The binder covers a patch of protein archease, from a Candidatus Helarchaeota archaeon, made of a helix and the strands and loops beside it. Acidic side chains lie there among aromatic and aliphatic ones, and the 76-residue minibinder lays two helices across them.

Target sequence: MAGFRFLEHTSDVYIEARGNSLEEAFVQASYALFETMTDLKSIEPKEKRQIKLEAEDLNSLLFEWINEFLYFFDTKLLIFSKFEIQIERRDDKYIIIGKCWGEEYNPEKHPPRTEIKAPTYSLMEIIQEPSEVILRFVVDI

Starting binder: NLRSMRERARFLRKAEQAYELEKAVREELRRVRRELAAAGGNDPRLKAEIEELKALESVLRDLRREFRRQARAAAQ

Co-folded model of the target and the binder:
Amino acid sequence: MAGFRFLEHTSDVYIEARGNSLEEAFVQASYALFETMTDLKSIEPKEKRQIKLEAEDLNSLLFEWINEFLYFFDTKLLIFSKFEIQIERRDDKYIIIGKCWGEEYNPEKHPPRTEIKAPTYSLMEIIQEPSEVILRFVVDI
Amino acid sequence: NLRSMRERARFLRKAEQAYELEKAVREELRRVRRELAAAGGNDPRLKAEIEELKALESVLRDLRREFRRQARAAAQ
């Protein structure tokens, strides 16, 4: 079943995201990121951005995908709440294309929760089974 | 007001510059890590280079986040 939850960690935020496909699991990881930072439901999907990334493996793809959201937050003050994601494998790499909708961060509208420093490779797992994909990763705070 | 908007924009440009450097350092880290793996995982020169790049990445990330915080404060 698609969804995300927060796992126990002593000092950082540990996310588990699940979906019936790799794309859905990445969508759930994106929801978890913005739920960590603020109240996901407070973010209106007004402005659209397209993100295209390549990576040599799925762990790196997840890392760069999460880090791209921190880029938009830190450099454009944008936060997101709606995602449409496609992931393909070509030759020796993965390509992710995402359409993302959100708005400018406003702390009077979007309650500040946890400031995220970076994604990490610590405890990162990507488990692909026939009917379920599970992602686990830690973000530094 | 125009003064606070210009200050906000200045800090966001600095955050973007720090991010571009951070990204370049991360690409170099991936390259050196691959080189270390190809050399059997125990080359002390490559290990030292990885530690230096990790430290640089950390500084640039902190700087990026600080510039973002300053941009938000300027908009108040």
């Amino acid at each position: 079943m698609a969804g995300f939850r927060f796992l126990e960690h002593t000092s950082d935020v540990y996310i588990e995201a699940r979906g019936n496909s790799l794309e859905e699991a990445f969508v759930q990881a994106s929801y978890a990121l913005f739920e960590t930072m603020t109240d996901l439901k407070s973010i209106e999907p007004k402005e659209k951005r397209q993100i295209k990334l390549e990576a040599e493996d799925l762990n790196s793809l997840l890392f760069e995908w999460i880090n791209e959201f921190l880029y938009f937050f830190d450099t454009k003050l944008l936060i997101f709440s709606k995602f449409e994601i496609q992931i393909e494998r070509r030759d020796d790499k993965y390509i992710i294309i995402g359409k993302c909708w959100g708005e400018e961060y406003n702390p009077e509208k979007h309650p500040p929760r946890t400031e995220i420093k970076a994604p990490t490779y610590s405890l990162m797992e990507i488990i692909q089974e026939p009917s379920e994909v599970i992602l686990r990763f830690v973000v530094d705070i | 007001n125009l003064r606070s908007m210009r200050e906000r924009a200045r800090f966001l440009r600095k955050a973007e510059q720090a991010y571009e450097l951070e990204k370049a350092v991360r690409e170099e880290l991936r390259r050196v890590r691959r080189e270390l793996a190809a050399a059997g995982g125990n080359d002390p020169r490559l290990k030292a280079e990885i530690e230096e790049l990790k430290a640089l990445e950390s500084v640039l990330r902190d700087l990026r986040r600080e510039f973002r915080r300053q941009a938000r404060a300027a908009a108040q």

All structures and changes in binding described here are computed, not measured. Each candidate is made from the best design so far and compared with it. Substitutions always refer to the binder.

What does Arg26Lys do to predicted binding?

Result: Decline, and a large one. Arg26, in the first helix, rests against target Phe63 and forms a salt bridge with Glu64. The candidate has no reliable modelled placement. Lysine keeps the charge, so arginine's reach and flat guanidinium group probably matter.

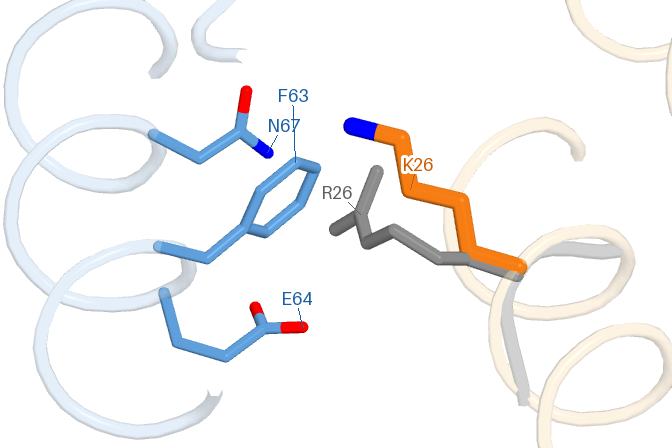
Arg26Lys, overlaid on the earlier pose, near target Phe63, Glu64 and Asn67, with the old side chain gray, the new one orange and target residues blue. In every panel, a dashed line is a polar contact in that particular model; the text goes by what most predictions agree on, which may be fewer bonds.

Is Leu12Met/Arg72Lys a gain-of-affinity pair?

Result: No, predicted affinity falls. Leu12, in the first helix, lies against target Thr75 and Leu77, while Arg72, in the second, touches Leu77 and Tyr105. The new complex is too uncertain to read, and neither substitution can be singled out.

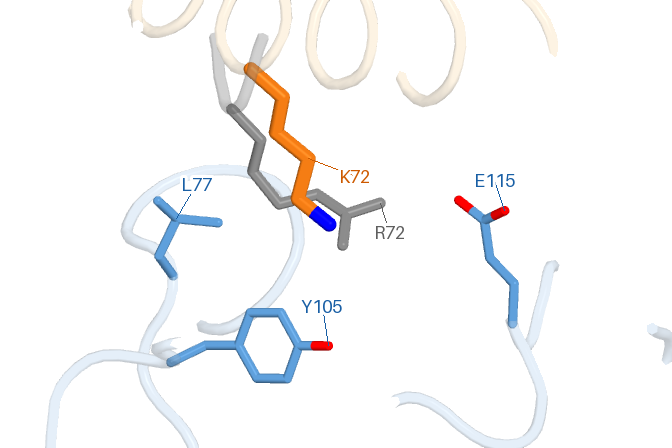
Arg72Lys near target Leu77, Tyr105 and Glu115.

Is Glu16Pro enhancing, neutral or detrimental?

Result: Strongly detrimental, by prediction. Glu16, in the first helix, hydrogen-bonds to target Tyr71, touches Thr75 and pairs with Lys76. No dependable pose emerges with proline, which lacks the carboxylate and may also distort the helix.

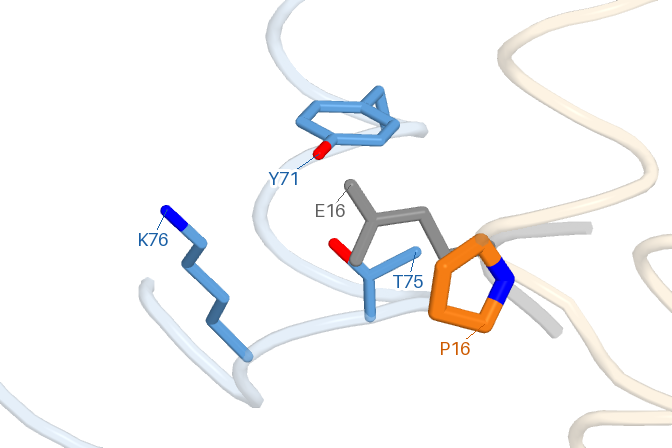
Glu16Pro near target Tyr71, Thr75 and Lys76.

How does Leu12Thr/Arg65Leu affect complex formation?

Result: Complex formation is predicted to be disfavoured. Threonine offers less nonpolar surface to target Thr75 and Leu77. Leucine cannot keep the salt bridge to target Glu115 made by Arg65, in the second helix. With the pose uncertain, the cause stays open.

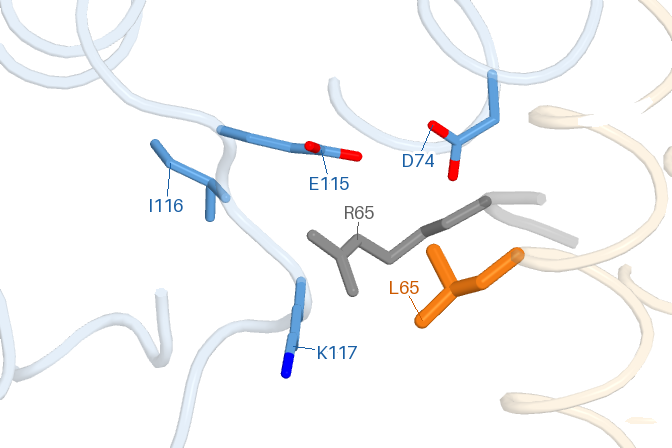
Arg65Leu near target Asp74, Glu115, Ile116 and Lys117.

Would Arg64Lys/Arg65Trp disrupt binding?

Result: Yes, predicted binding is badly disrupted. These neighbouring arginines form salt bridges with target Asp74 and Glu115, respectively. Lysine shortens the first, and tryptophan makes the second bulky and neutral. Either could contribute, and the model settles on no clear arrangement.

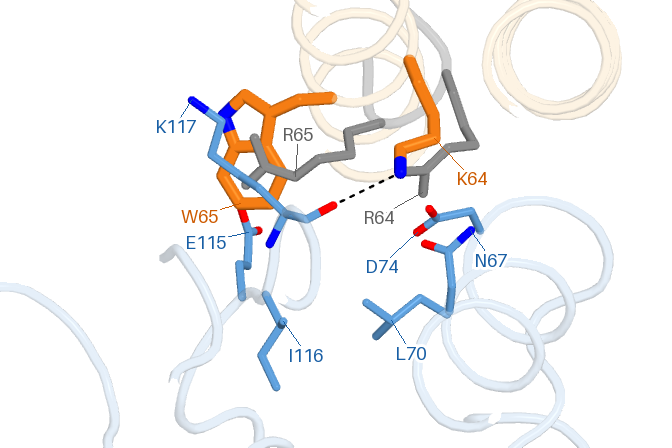
Arg64Lys/Arg65Trp near target Asp74, Glu115 and Lys117.

What happens to binding with Lys23Arg?

Result: Predicted binding increases, and this becomes the best design so far. Lys23, in the first helix, has no lasting contact, whereas arginine forms a salt bridge with target Glu68, plausibly through its longer reach. Binder Glu16 also settles against target Tyr71, while binder Arg68 stops packing against Glu115.

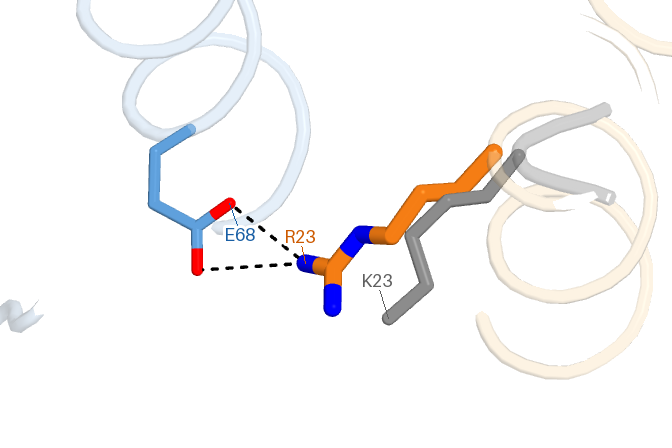
Lys23Arg near target Glu68.

What does Met5Arg/Arg61Gln/Arg65Leu do to predicted binding?

Result: Improvement, so all three are carried forward. Position 5 makes no regular contact before or after. Gln61, in the second helix, keeps touching target Lys117 but leaves Ala118. Leu65 gives up the Glu115 salt bridge yet still lies against Glu115 and Lys117. Elsewhere, binder Tyr19 gains a hydrogen bond to target Asn67, and binder Glu16 loses its pairing with Lys76.

Removing positive charges beside target Lys117 may ease repulsion, though no substitution is isolated. Leucine at 65 is evidently acceptable here, which casts suspicion on Thr12 in the earlier pair.

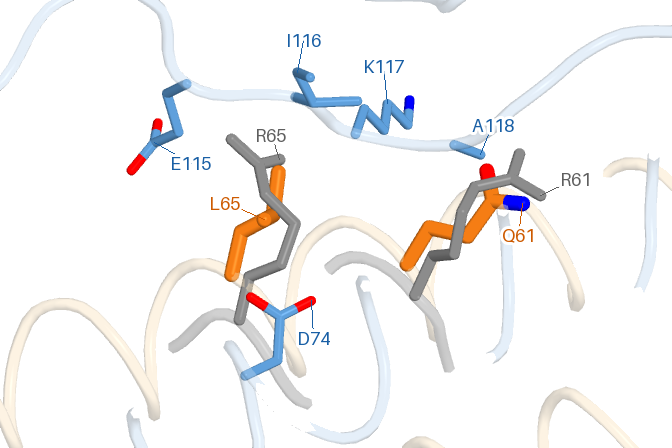
Arg61Gln/Arg65Leu near target Glu115, Lys117 and Ala118.

Is Leu12Tyr a gain-of-affinity substitution?

Result: No, it sharply reduces predicted affinity. Tyrosine still touches target Thr75 and Leu77 and adds Asp74, but binder Glu16 stops packing against Tyr71. The rigid ring may fit poorly despite reaching more of the target.

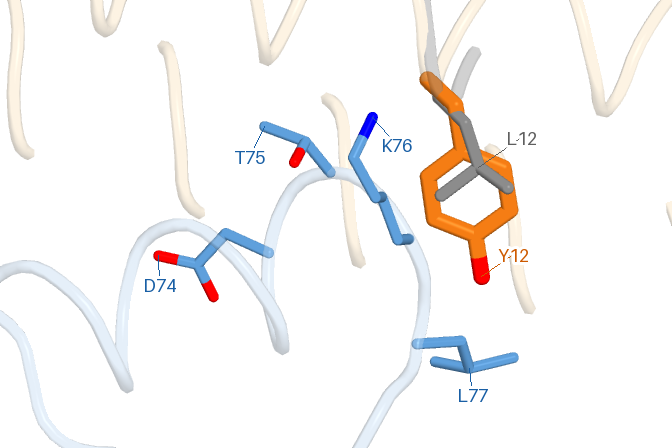
Leu12Tyr near target Asp74, Thr75, Lys76 and Leu77.

Is Arg64Tyr enhancing, neutral or detrimental?

Result: It is predicted to be strongly detrimental. Arg64 lies against target Asp74, forms a salt bridge with it and hydrogen-bonds to the backbone of Lys117. A neutral ring is unlikely to reproduce that link, and the candidate cannot be placed with confidence.

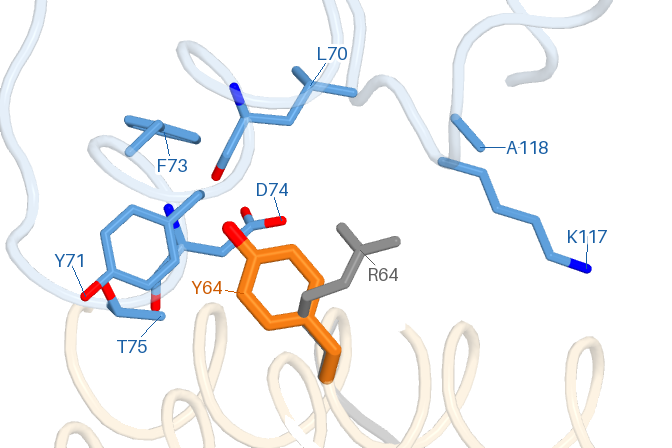
Arg64Tyr, overlaid on the earlier pose, near target Asp74 and Lys117.

How does Leu12Ile/Glu16Tyr/Arg72Gly affect complex formation?

Result: Complex formation is predicted to be heavily disfavoured. Ile12 keeps leucine's contacts. Tyr16 touches target Tyr71 and Thr75 but loses glutamate's hydrogen bond to Tyr71. Gly72 gives up the contact with target Tyr105 and may loosen the helix. Their separate effects are unknown.

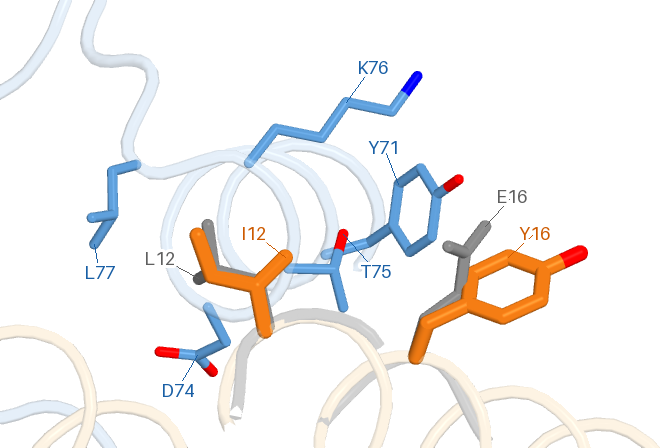
Leu12Ile/Glu16Tyr near target Tyr71, Thr75 and Leu77.

Would Arg8Asn/Tyr19Met/Arg64Gln disrupt binding?

Result: Yes, severely, according to the prediction. The substitutions remove Arg8's charge opposite target Glu104, Tyr19's hydrogen-bonding ring beside Asn67 and Tyr71, and Arg64's charge opposite Asp74. No trustworthy pose remains to show which loss matters most.

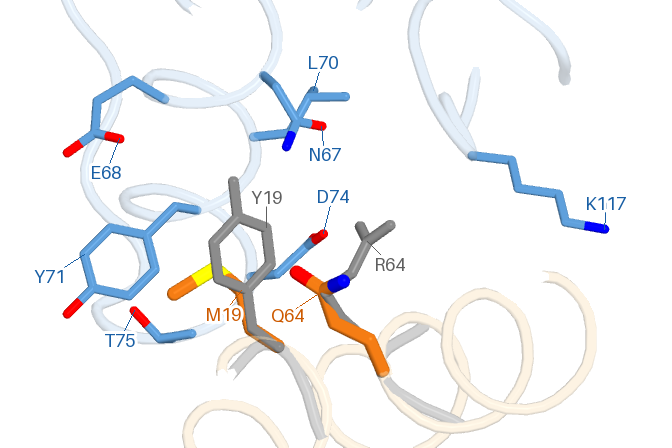
Tyr19Met/Arg64Gln, overlaid on the earlier pose, near target Asn67, Tyr71, Asp74 and Lys117.

What happens to binding with Glu16Gly?

Result: Predicted binding decreases steeply. Glycine only grazes target Thr75 and loses both the packing and the hydrogen bond with Tyr71. Its flexibility may also weaken the helix.

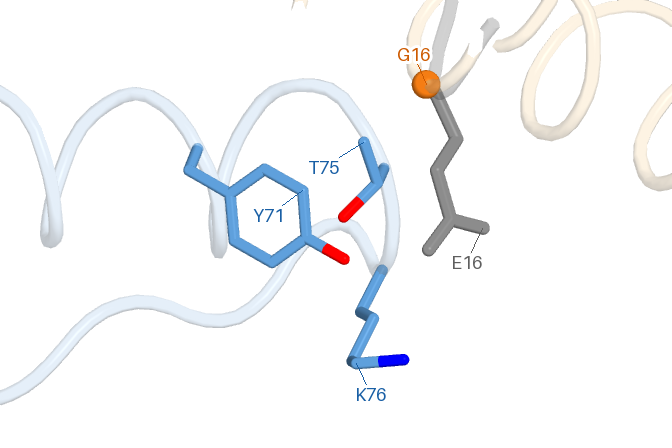
Glu16Gly near target Tyr71, Thr75 and Lys76.

What does Arg64Phe do to predicted binding?

Result: Decline, by a wide margin. Phenylalanine offers neither a charge for target Asp74 nor a donor for the Lys117 backbone, and its pose is unresolved. As with tyrosine, aromatic bulk appears to be no replacement for those polar links.

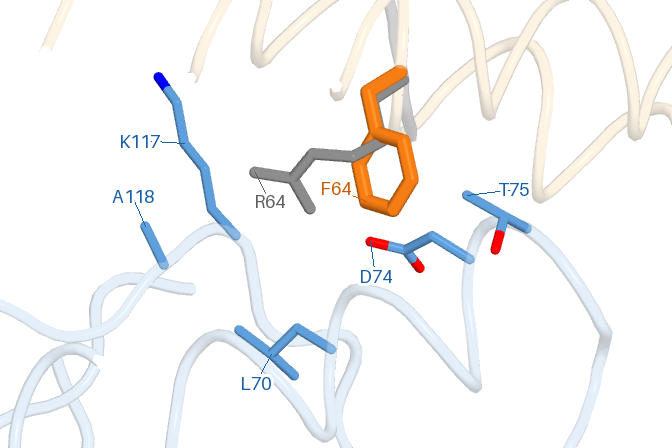
Arg64Phe, overlaid on the earlier pose, near target Asp74 and Lys117.

Is Leu12Met a gain-of-affinity substitution?

Result: Yes, predicted affinity improves, and Met12 is kept. It retains target Thr75 and Leu77 and adds Lys76, perhaps because a flexible, unbranched chain follows this surface well. Binder Tyr19 trades its hydrogen bond with Asn67 for packing against Leu70 and bonds to the Leu70 and Tyr71 backbone. Binder Gln61 and Arg64 lose their packing against Lys117 and Asp74, respectively.

The earlier decline with Leu12Met/Arg72Lys may therefore stem from Lys72, although the rest of the binder has since changed.

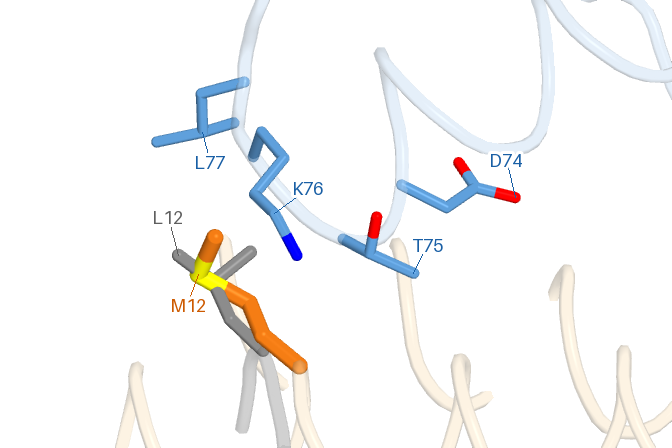
Leu12Met near target Thr75, Lys76 and Leu77.

Is Glu16Lys enhancing, neutral or detrimental?

Result: Strongly detrimental in the model. Lysine touches target Tyr71 and Thr75 but loses the hydrogen bond to Tyr71, and it brings positive charge near Lys76. Binder Tyr19 loses its new contacts, and fresh packing of binder Ala15 and Arg64 against Asp74 does not compensate. No replacement tried at 16 shows the Tyr71 hydrogen bond, which suggests that it matters.

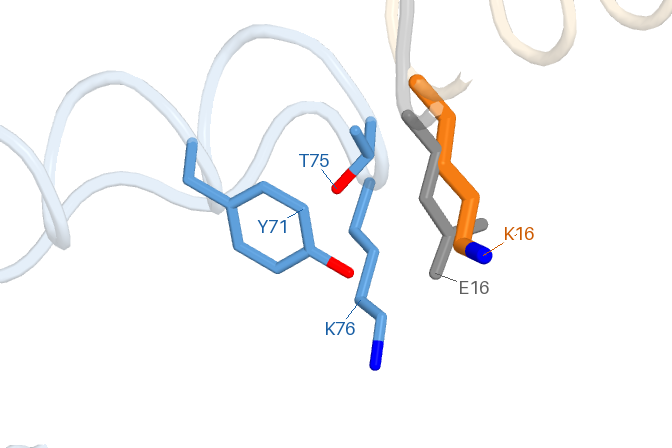
Glu16Lys near target Tyr71, Thr75 and Lys76.

How does Tyr19His/Arg34Lys affect complex formation?

Result: Complex formation is predicted to be favoured, and both are kept. His19 loses tyrosine's backbone hydrogen bonds but still lies against target Leu70, Tyr71 and Asp74 and hydrogen-bonds to Asp74. Lys34, further along the first helix, preserves the salt bridge with target Glu56, which binder Arg30 now joins. Binder Gln61 regains Lys117, while Arg23 loses its bridge to Glu68 and Arg64 a hydrogen bond to Asn67. These mixed changes do not clearly explain the gain or credit either substitution.

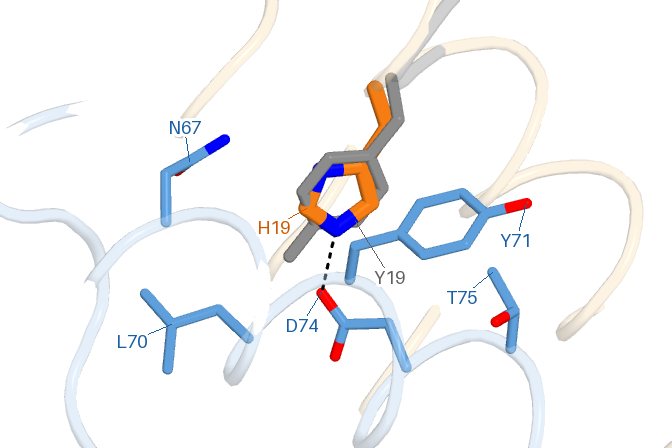
Tyr19His near target Leu70, Tyr71 and Asp74.

This last candidate is the best overall, with a confidently modelled interface and predicted binding far better than at the start. It carries Met5Arg/Leu12Met/Tyr19His/Lys23Arg/Arg34Lys/Arg61Gln/Arg65Leu.

Final binder: NLRSRRERARFMRKAEQAHELERAVREELRRVRKELAAAGGNDPRLKAEIEELKALESVLQDLRLEFRRQARAAAQ

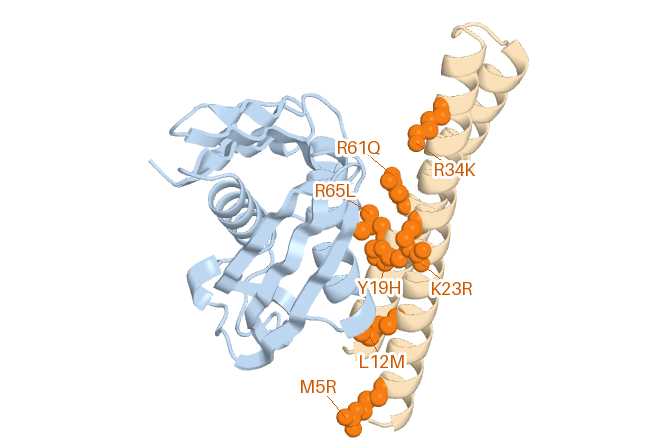
The whole final complex, with the target pale blue, the binder pale orange and side chains that differ from the start as orange spheres.

Against this target, the predictions favour a first helix with flexible, nonpolar Met12 over target Thr75, Lys76 and Leu77, Glu16 hydrogen-bonded to Tyr71, and a polar ring at 19 beside Leu70, Tyr71 and Asp74. Further along, they favour Arg26 against Phe63 and Glu64, with positive side chains at 30 and 34 facing Glu56. Arginine at 23 helps when introduced, although its salt bridge does not persist.

On the second helix, they favour Arg64 linking target Asp74 to the Lys117 backbone. In the final model, binder Arg68 also pairs with Asp74, Arg69 and Arg72 with Glu115, and Asp62 with Lys117, though none of these four is tested alone. Neutral Gln61 and Leu65 are accepted beside Lys117.

The predictions argue against tyrosine at 12, proline, glycine or lysine at 16, lysine at 26 and aromatic rings at 64. Keeping a charge or adding a contact is not enough by itself: the side chain's shape and hydrogen bonding also appear to need to match the target.